# Replacing side chains in a minibinder against a putative pre-16S rRNA nuclease

The target was a putative pre-16S rRNA nuclease from Cyanobacteriota.

Target sequence: MERISVLALDVGTKRIGVAGCDGLGLFATGLTTIKRTSFVRDIEQLQHLVKERQATQLLVGLPYTTTGELSKQARQIQKFAQKVGAALQLPVEYIDERLTSVEAEERMIAQNLSPSRQKATVDRIAAAIILQQWLDERRRSLERAKADI

Starting binder sequence: DKEEIREKLRKFFREFFDIIEKKGENTTVKEVFKLAFKLFKKAGLLEFPELKEAFKFFRKNRRRNRKKSFRELLRIATIFFIVIDDYLQ

Predicted structure:
Amino acid sequence: MERISVLALDVGTKRIGVAGCDGLGLFATGLTTIKRTSFVRDIEQLQHLVKERQATQLLVGLPYTTTGELSKQARQIQKFAQKVGAALQLPVEYIDERLTSVEAEERMIAQNLSPSRQKATVDRIAAAIILQQWLDERRRSLERAKADI
Amino acid sequence: DKEEIREKLRKFFREFFDIIEKKGENTTVKEVFKLAFKLFKKAGLLEFPELKEAFKFFRKNRRRNRKKSFRELLRIATIFFIVIDDYLQ
Repeated sequence: MERISVLALDVGTKRIGVAGCDGLGLFATGLTTIKRTSFVRDIEQLQHLVKERQATQLLVGLPYTTTGELSKQARQIQKFAQKVGAALQLPVEYIDERLTSVEAEERMIAQNLSPSRQKATVDRIAAAIILQQWLDERRRSLERAKADI
Repeated sequence: DKEEIREKLRKFFREFFDIIEKKGENTTVKEVFKLAFKLFKKAGLLEFPELKEAFKFFRKNRRRNRKKSFRELLRIATIFFIVIDDYLQ
């Protein structure tokens, strides 16, 4: 069975939530939240995670508008992610974070299960949700390809 | 022992999602909750107060969940798993 290792990033102005998956690509888990200081120090922390997890790909969430255009925030995230991918020598894939009626439920669930949660915890959970969505879609695509053979 | 609980939680969610995905969009909210409770109890997860409270929260919102699509229900269940797994770290 082919192993995968993806690091997912939820990039904010002050913090980066980081998530990884198991070697089978079944479940995402929150790994850490990086407090942003400088690009060099941010890359050092990400490099450590890449090495520890043997990551081969980055996944970055982008907040598109409802019309499918990149928001100003999303453009800033994309520029940062491109620099990160170059520095880490890893391909970067983007995933559409356009939230539906579920976003309010996500916050309510997180707050009710851990009412004293810090913003850092929320960030790494958001990264894990992004990664899990990607893993689920990857699995569905592989199942469709297998059924066609 | 936290890792042991996390392993039980992973097994629960894997089995739950496998069954629900095979049943597809014809699955009712009532059937989803019945299966979740049965598997949660089977995994011994009711012993742990934090997990018991998470399950109660999910059940409490049953009425609101009846109007949601199958994909929305799976997304909500996935979010519960991720939040609980993070809490147990």

All structures and binding effects here were predicted by a model, and experiments might show otherwise.

## F to P at position 80, Q to Y at position 89

With F to P at position 80 and Q to Y at position 89, the complex was predicted to form far less readily. Binder F80 had rested against target I109 and L113, while binder Q89 had hydrogen-bonded to target T29 and the G30 backbone. The mutant had no reliable placement and was dropped. Proline may have disrupted the binder's fourth helix, although neither replacement was tested alone.

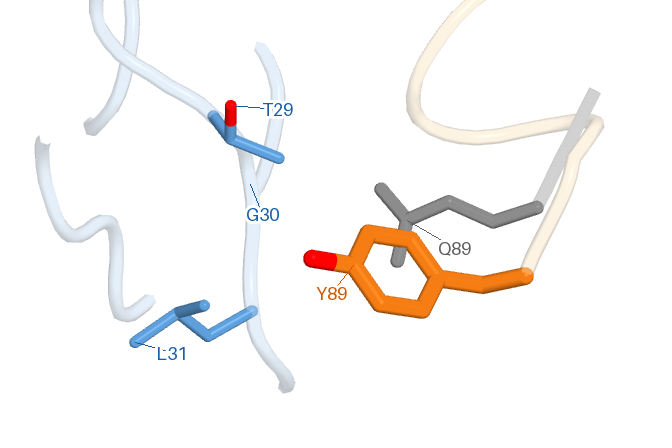
Q to Y at position 89 near target T29, G30 and L31, with the old side chain gray, the new one orange and target residues blue. Dashes in these pictures mark polar contacts in a single prediction; the text counts only contacts that most of the models share.

## F to W at position 57, I to Y at position 82

Combining F to W at position 57 with I to Y at position 82 seemed to hurt predicted binding badly. Binder F57 had covered target M108, I109 and N112, and binder I82 had nestled against target A128, I129 and Q132. Larger rings might have crowded either patch, but the mutant's pose was too uncertain to tell. Neither was kept.

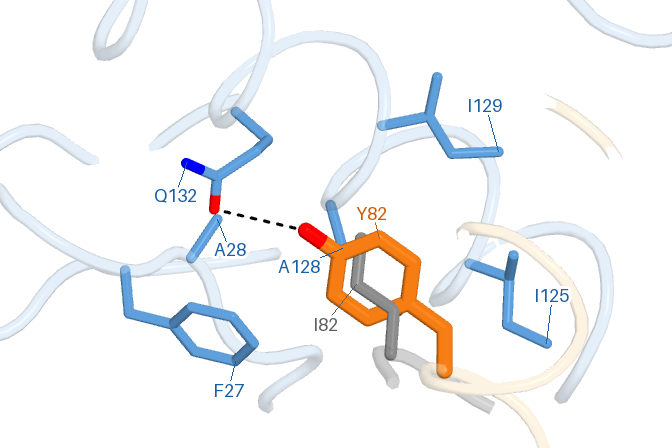
I to Y at position 82, with target F27, A128, I129 and Q132.

## E to K at position 21

The modelled effect of E to K at position 21 was a large reduction in target engagement. E21, in the binder's first helix, had formed a salt bridge with target R139. No trustworthy pose emerged, but reversing the charge plausibly turned attraction into repulsion. The starting design remained the parent sequence, the best so far.

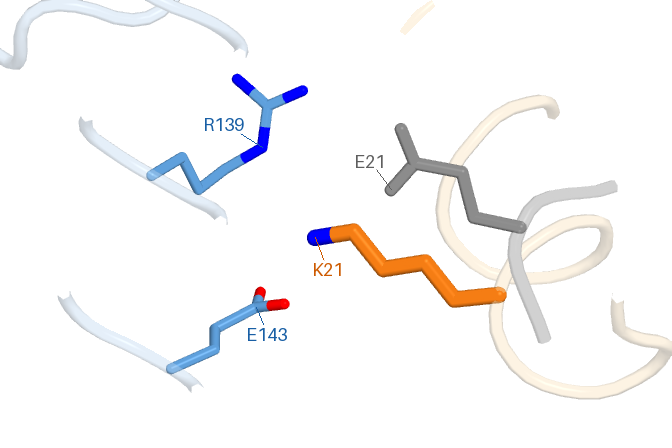
E to K at position 21, laid onto the earlier design's pose beside target R139 and E143.

## T to R at position 78

After T to R at position 78, the binder's predicted hold was tighter. In its fourth helix, threonine had touched target Q132. The longer, positive arginine preserved that contact and reached target D136 to form a salt bridge, which probably outweighed the nearby positive charge of target R139. Elsewhere, binder R10 met target F27, and binder R64 lost its bridge to target E105. This mutant became the parent sequence.

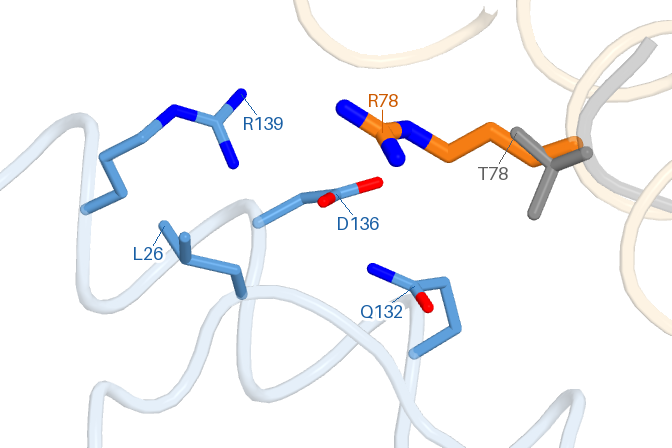
T to R at position 78, with target Q132, D136 and R139.

## R to L at position 14, D to Q at position 85

Given R to L at position 14 and D to Q at position 85, the complex was expected to form less readily. Leucine lay against target F27, as arginine had. Glutamine gave up aspartate's hydrogen bond to target T29 and only grazed that residue and A28. Binder R10 gained a salt bridge to target D22, so the contacts gave no clear explanation. The pair was set aside.

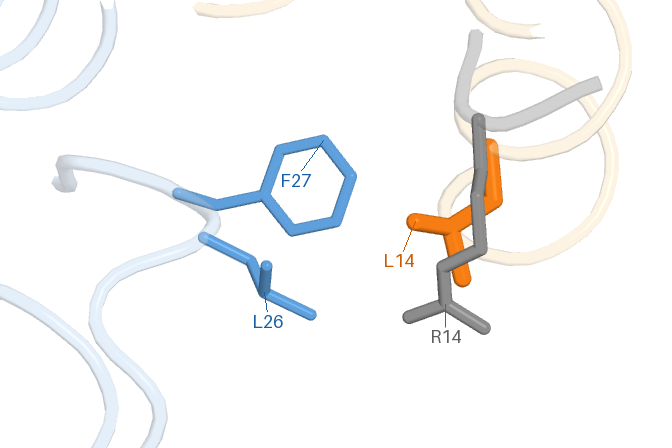
R to L at position 14 beside target L26 and F27.

## D to Q at position 85, D to E at position 86

Pairing D to Q at position 85 with D to E at position 86 appeared to weaken computed binding. The hydrogen bond from position 85 moved from target T29 to the A28 backbone. Binder E86 retained the salt bridge to target R124 and also reached T121. Losses elsewhere may have mattered: binder R10, F80 and Q89 let go of target F27, I109 and G30, respectively. The parent sequence stayed.

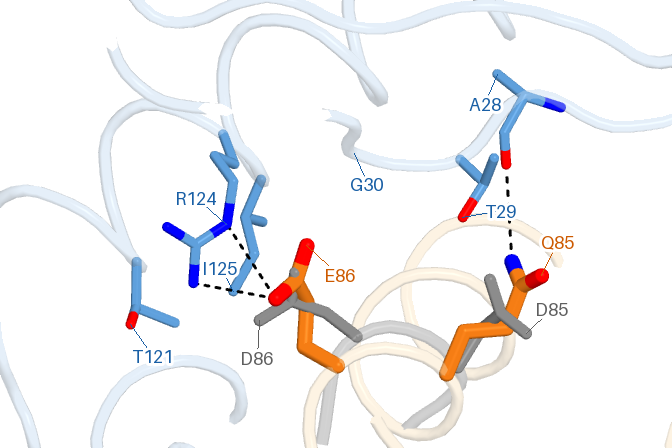
D to Q at position 85 and D to E at position 86, with target A28, T29, T121 and R124.

## R to Q at position 6, K to R at 68, R to A at 78, I to V at 79

Under R to Q at position 6, K to R at position 68, R to A at position 78 and I to V at position 79, predicted engagement fell below that of the parent sequence. Position 6 lost a faint contact with target T29. Binder R68 and R64 formed bridges to target E105, and binder V79 added target I109. Alanine at 78, however, could not reach target D136. That missing salt bridge was a plausible but unisolated cause, and the mutant was discarded.

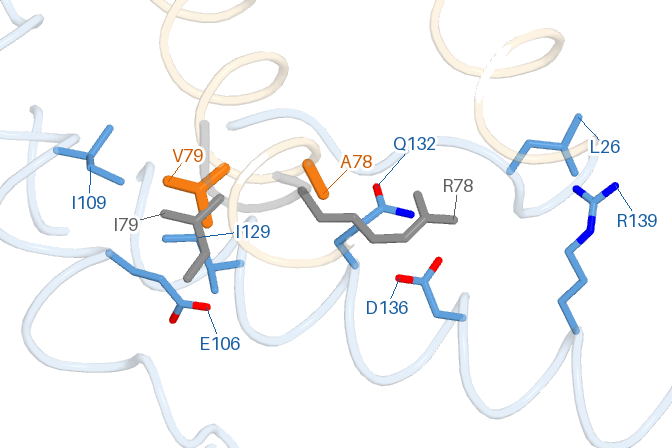
R to A at position 78 and I to V at position 79, with target E106, I109, I129, Q132 and D136.

## N to F at position 61

N to F at position 61 left the modelled hold neither tighter nor looser. The asparagine, in the binder's third helix, had made no lasting contact, and phenylalanine only skimmed target E105, which binder I76 now also met. The ring apparently covered too little surface to matter here, and the parent sequence was retained.

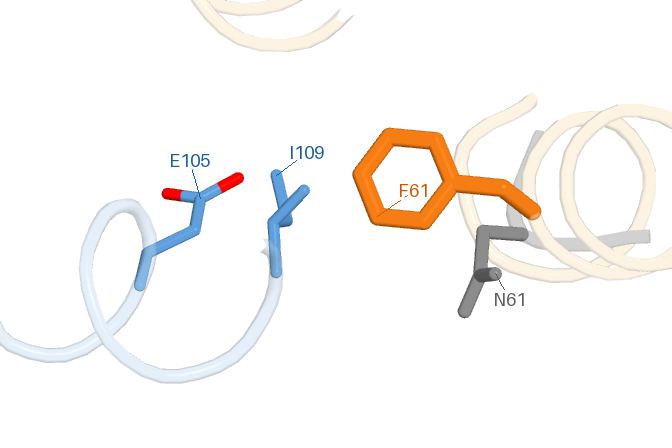
N to F at position 61 near target E105 and I109, with the old binder laid onto the new pose.

## F to Y at position 13, R to L at 14, I to V at 79, D to E at 86

With F to Y at position 13, R to L at position 14, I to V at position 79 and D to E at position 86, the complex was predicted to form more readily. Binder F13 had only brushed target F27. Tyrosine settled against target F27, Q132 and D136 and hydrogen-bonded to D136, presumably through its added hydroxyl.

Binder L14 stayed on target F27, binder V79 added target I109, and the longer binder E86 reached target P115 and T121 while preserving the bridge to R124. Those three had each appeared in weaker-scoring mutants, which hinted at a role for tyrosine without isolating it. All four were carried forward.

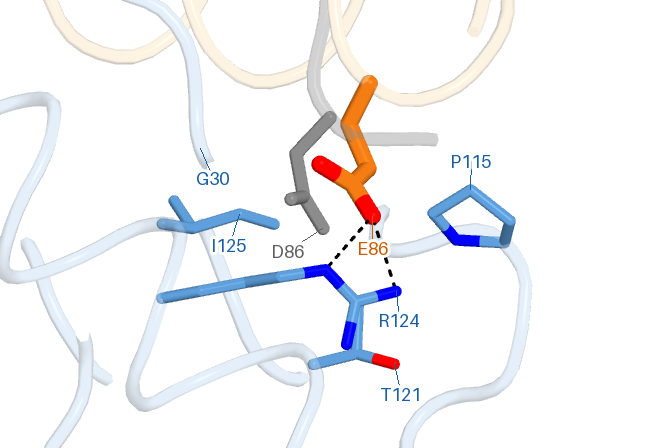
D to E at position 86, with target P115, T121, R124 and I125.

## F to M at position 17, N to F at position 61

Together, F to M at position 17 and N to F at position 61 seemed to help predicted binding. Methionine, like the ring before it, made only glancing contact with target D136 and R139. Binder F61 now lay against target E105 and M108, and binder F57 also gained M108. Since F61 alone had made little difference earlier, any benefit from it may have depended on M17 or the newer parent sequence. Both replacements were kept.

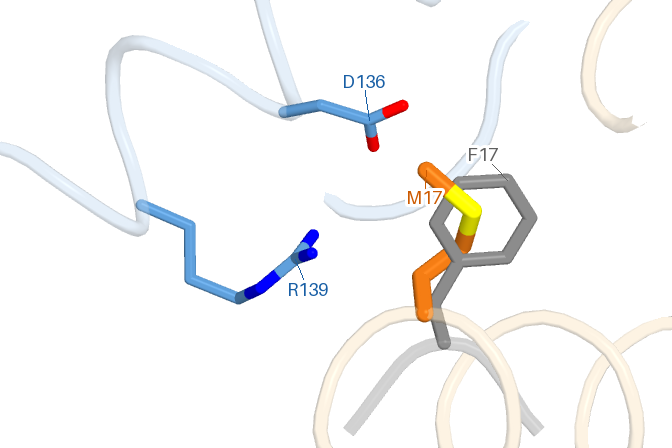
F to M at position 17 near target D136 and R139.

## Y to A at position 87

For Y to A at position 87, computed engagement was comparable to that of the parent sequence. The tyrosine, late in the binder's fourth helix, had scarcely met target L113, and alanine lightly touched target L113 and P115. The large ring therefore seemed dispensable. The replacement was not adopted.

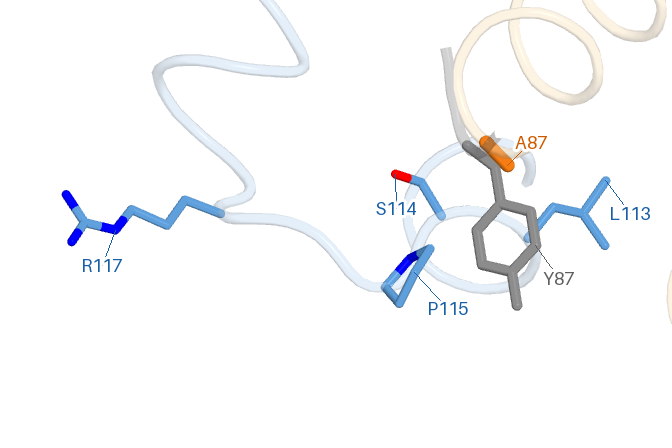
Y to A at position 87 beside target L113, S114 and P115.

## L to K at position 14, R to Q at position 64

Following L to K at position 14 and R to Q at position 64, the predicted grip was about the same. Lysine leaned on target L26 and F27, suggesting that its hydrocarbon stem could stand in for leucine. Glutamine surrendered only a marginal contact with target M108. Binder D18 gained a salt bridge to target R139, with no evident net benefit, and the parent sequence stood.

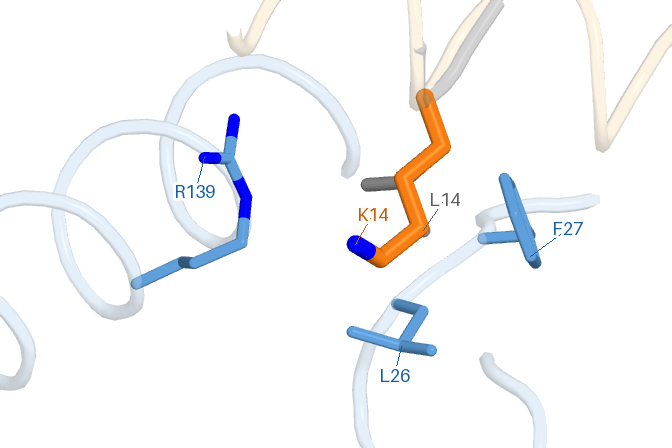
L to K at position 14, with target L26, F27 and R139.

## Y to H at position 13

Once the binder underwent Y to H at position 13, its complex was expected to form less readily. Histidine touched target F27 and Q132 but lacked tyrosine's hydrogen bond to target D136. Although a few contacts elsewhere also shifted, this single replacement supported the idea that tyrosine's reach and hydroxyl mattered. Binder Y13 stayed.

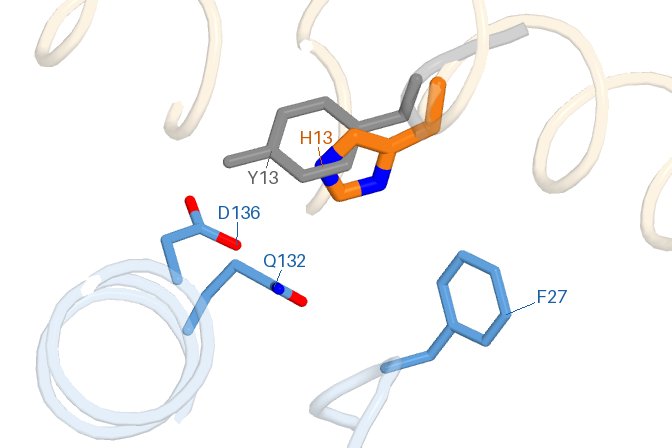
Y to H at position 13, with target F27, Q132 and D136.

## R to K at position 71, D to Q at position 85

R to K at position 71 with D to Q at position 85 appeared to strengthen modelled binding. In the fourth helix, binder R71 had lacked a stable partner, whereas lysine rested on target L99. Nearby, binder K68 and E72 closed onto target V102, and E72 hydrogen-bonded to target S101. Binder Q85 again gave up the bond to target T29. A closer fit along the target's L99 to V102 loop may have explained the gain, though lysine was never tested alone. Both replacements entered the parent sequence.

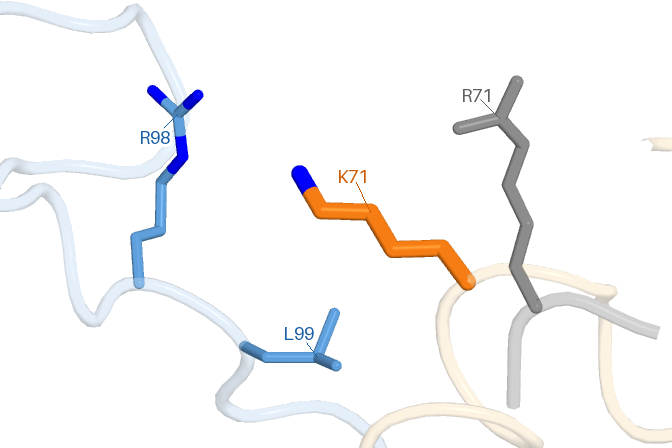
R to K at position 71 beside target R98 and L99.

## R to N at position 64, R to N at position 78

The effect of R to N at both positions 64 and 78 was sharply reduced predicted engagement. Binder N64 lost target M108. Short, neutral N78 could not form the salt bridge to target D136 and only grazed that helix. Binder K68 and K71 also lost packing. Since shortening position 64 had been tolerated before, position 78 seemed the likelier cause. Neither replacement was kept.

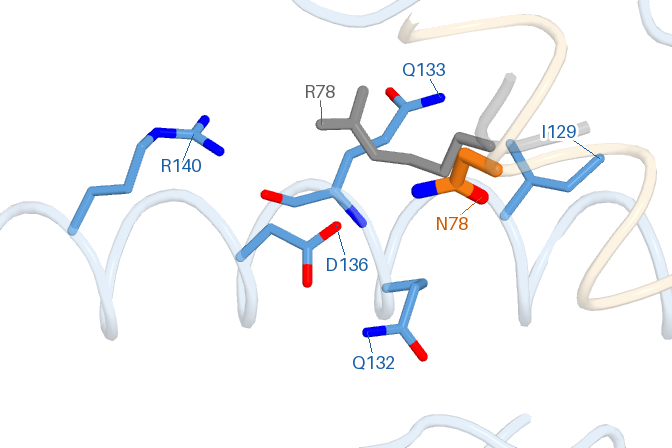
R to N at position 78, with target I129, Q132, Q133 and D136.

## F to I at position 57, R to K at position 78

After F to I at position 57 and R to K at position 78, the computed hold was much looser. Isoleucine retained target N112 and L113 but lost M108 and I109. Lysine still formed the salt bridge to target D136, though with less packing against it. Preserving charge was thus insufficient in this pair, and the loss of the broad ring, of arginine's shape or of both could have been responsible. The mutant was dropped.

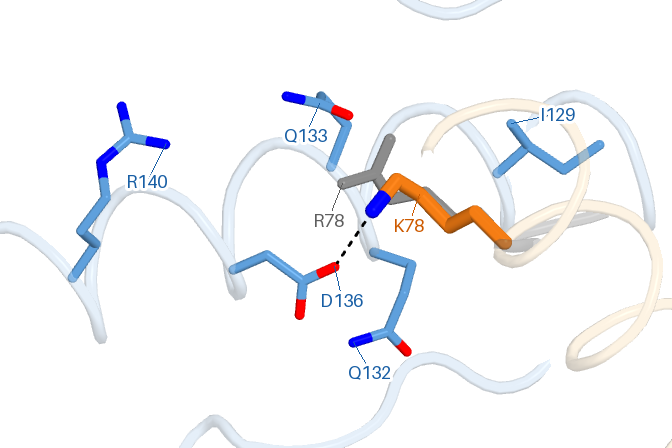
R to K at position 78, with target Q132, Q133 and D136.

## F to Y at position 33

With F to Y at position 33, the complex was predicted to form about as readily as before. Neither ring, in the binder's second helix, made persistent contact with the target, so the added hydroxyl presumably had no partner there. The parent sequence was unchanged.

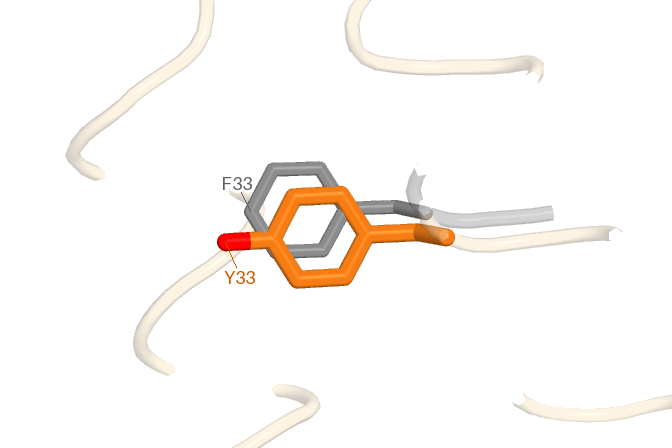
F to Y at position 33, with no target residue close enough to draw.

## E to K at position 53

E to K at position 53 seemed not to matter for predicted binding. The glutamate, in the binder's third helix, had brushed target L113, while lysine hydrogen-bonded to the target's N112 backbone. Lost packing of binder F61 on target M108 and binder R78 on target D136 may have offset that bond. The replacement was left out.

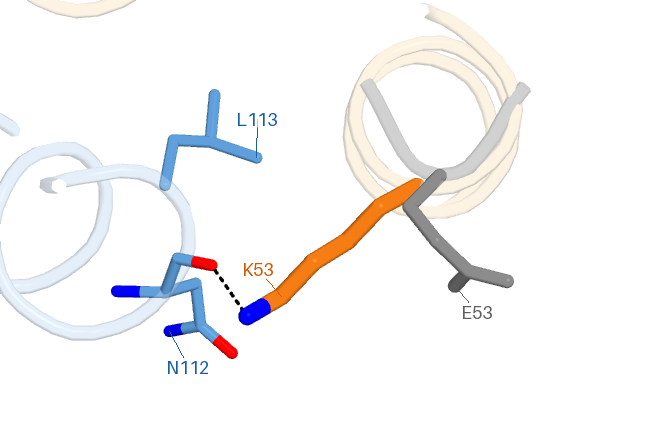
E to K at position 53 near target N112 and L113.

## The resulting design

The best design overall was the mutant that introduced K71 and Q85. It also carried Y13, L14, M17, F61, R78, V79 and E86, and its predicted binding was far better than that of the starting binder.

Final binder sequence: DKEEIREKLRKFYLEFMDIIEKKGENTTVKEVFKLAFKLFKKAGLLEFPELKEAFKFFRKFRRRNRKKSFKELLRIARVFFIVIQEYLQ

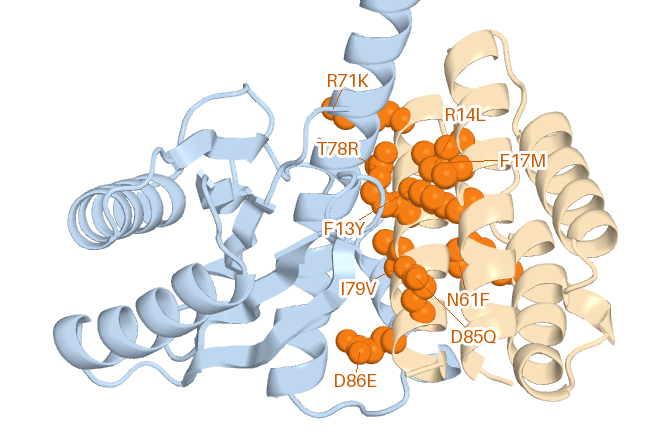
The whole final complex, with the target pale blue, the binder pale orange and side chains that differ from the start as orange spheres.

## What this target wanted from a binder

The predictions favored a hydrophobic center on the binder's fourth helix, where V79, F80, I82 and V83 covered target I109, L113, I125 and I129. Beside it, the binder's aromatic F57 and F61 spread over target M108 and I109. At binder position 14, leucine, lysine and arginine each offered a hydrocarbon surface to target F27.

Around that center, the predictions favored polar side chains with reach. Single replacements most clearly supported arginine at 78 and tyrosine at 13, both meeting target D136, and glutamate over lysine at 21, facing target R139. Binder K68, R75 and E86 supplied further salt bridges to target E105, E106 and R124, respectively. Binder K71 touched target L99, though it was favored only in combination with Q85. Positions 33, 53 and 87 tolerated the replacements tried.

The predictions argued against a positive charge at 21 and histidine at 13. Less directly, since these came in combined mutants, they also disfavored shortening R78, putting proline at 80, enlarging I82 and exchanging F57 for a larger or smaller side chain.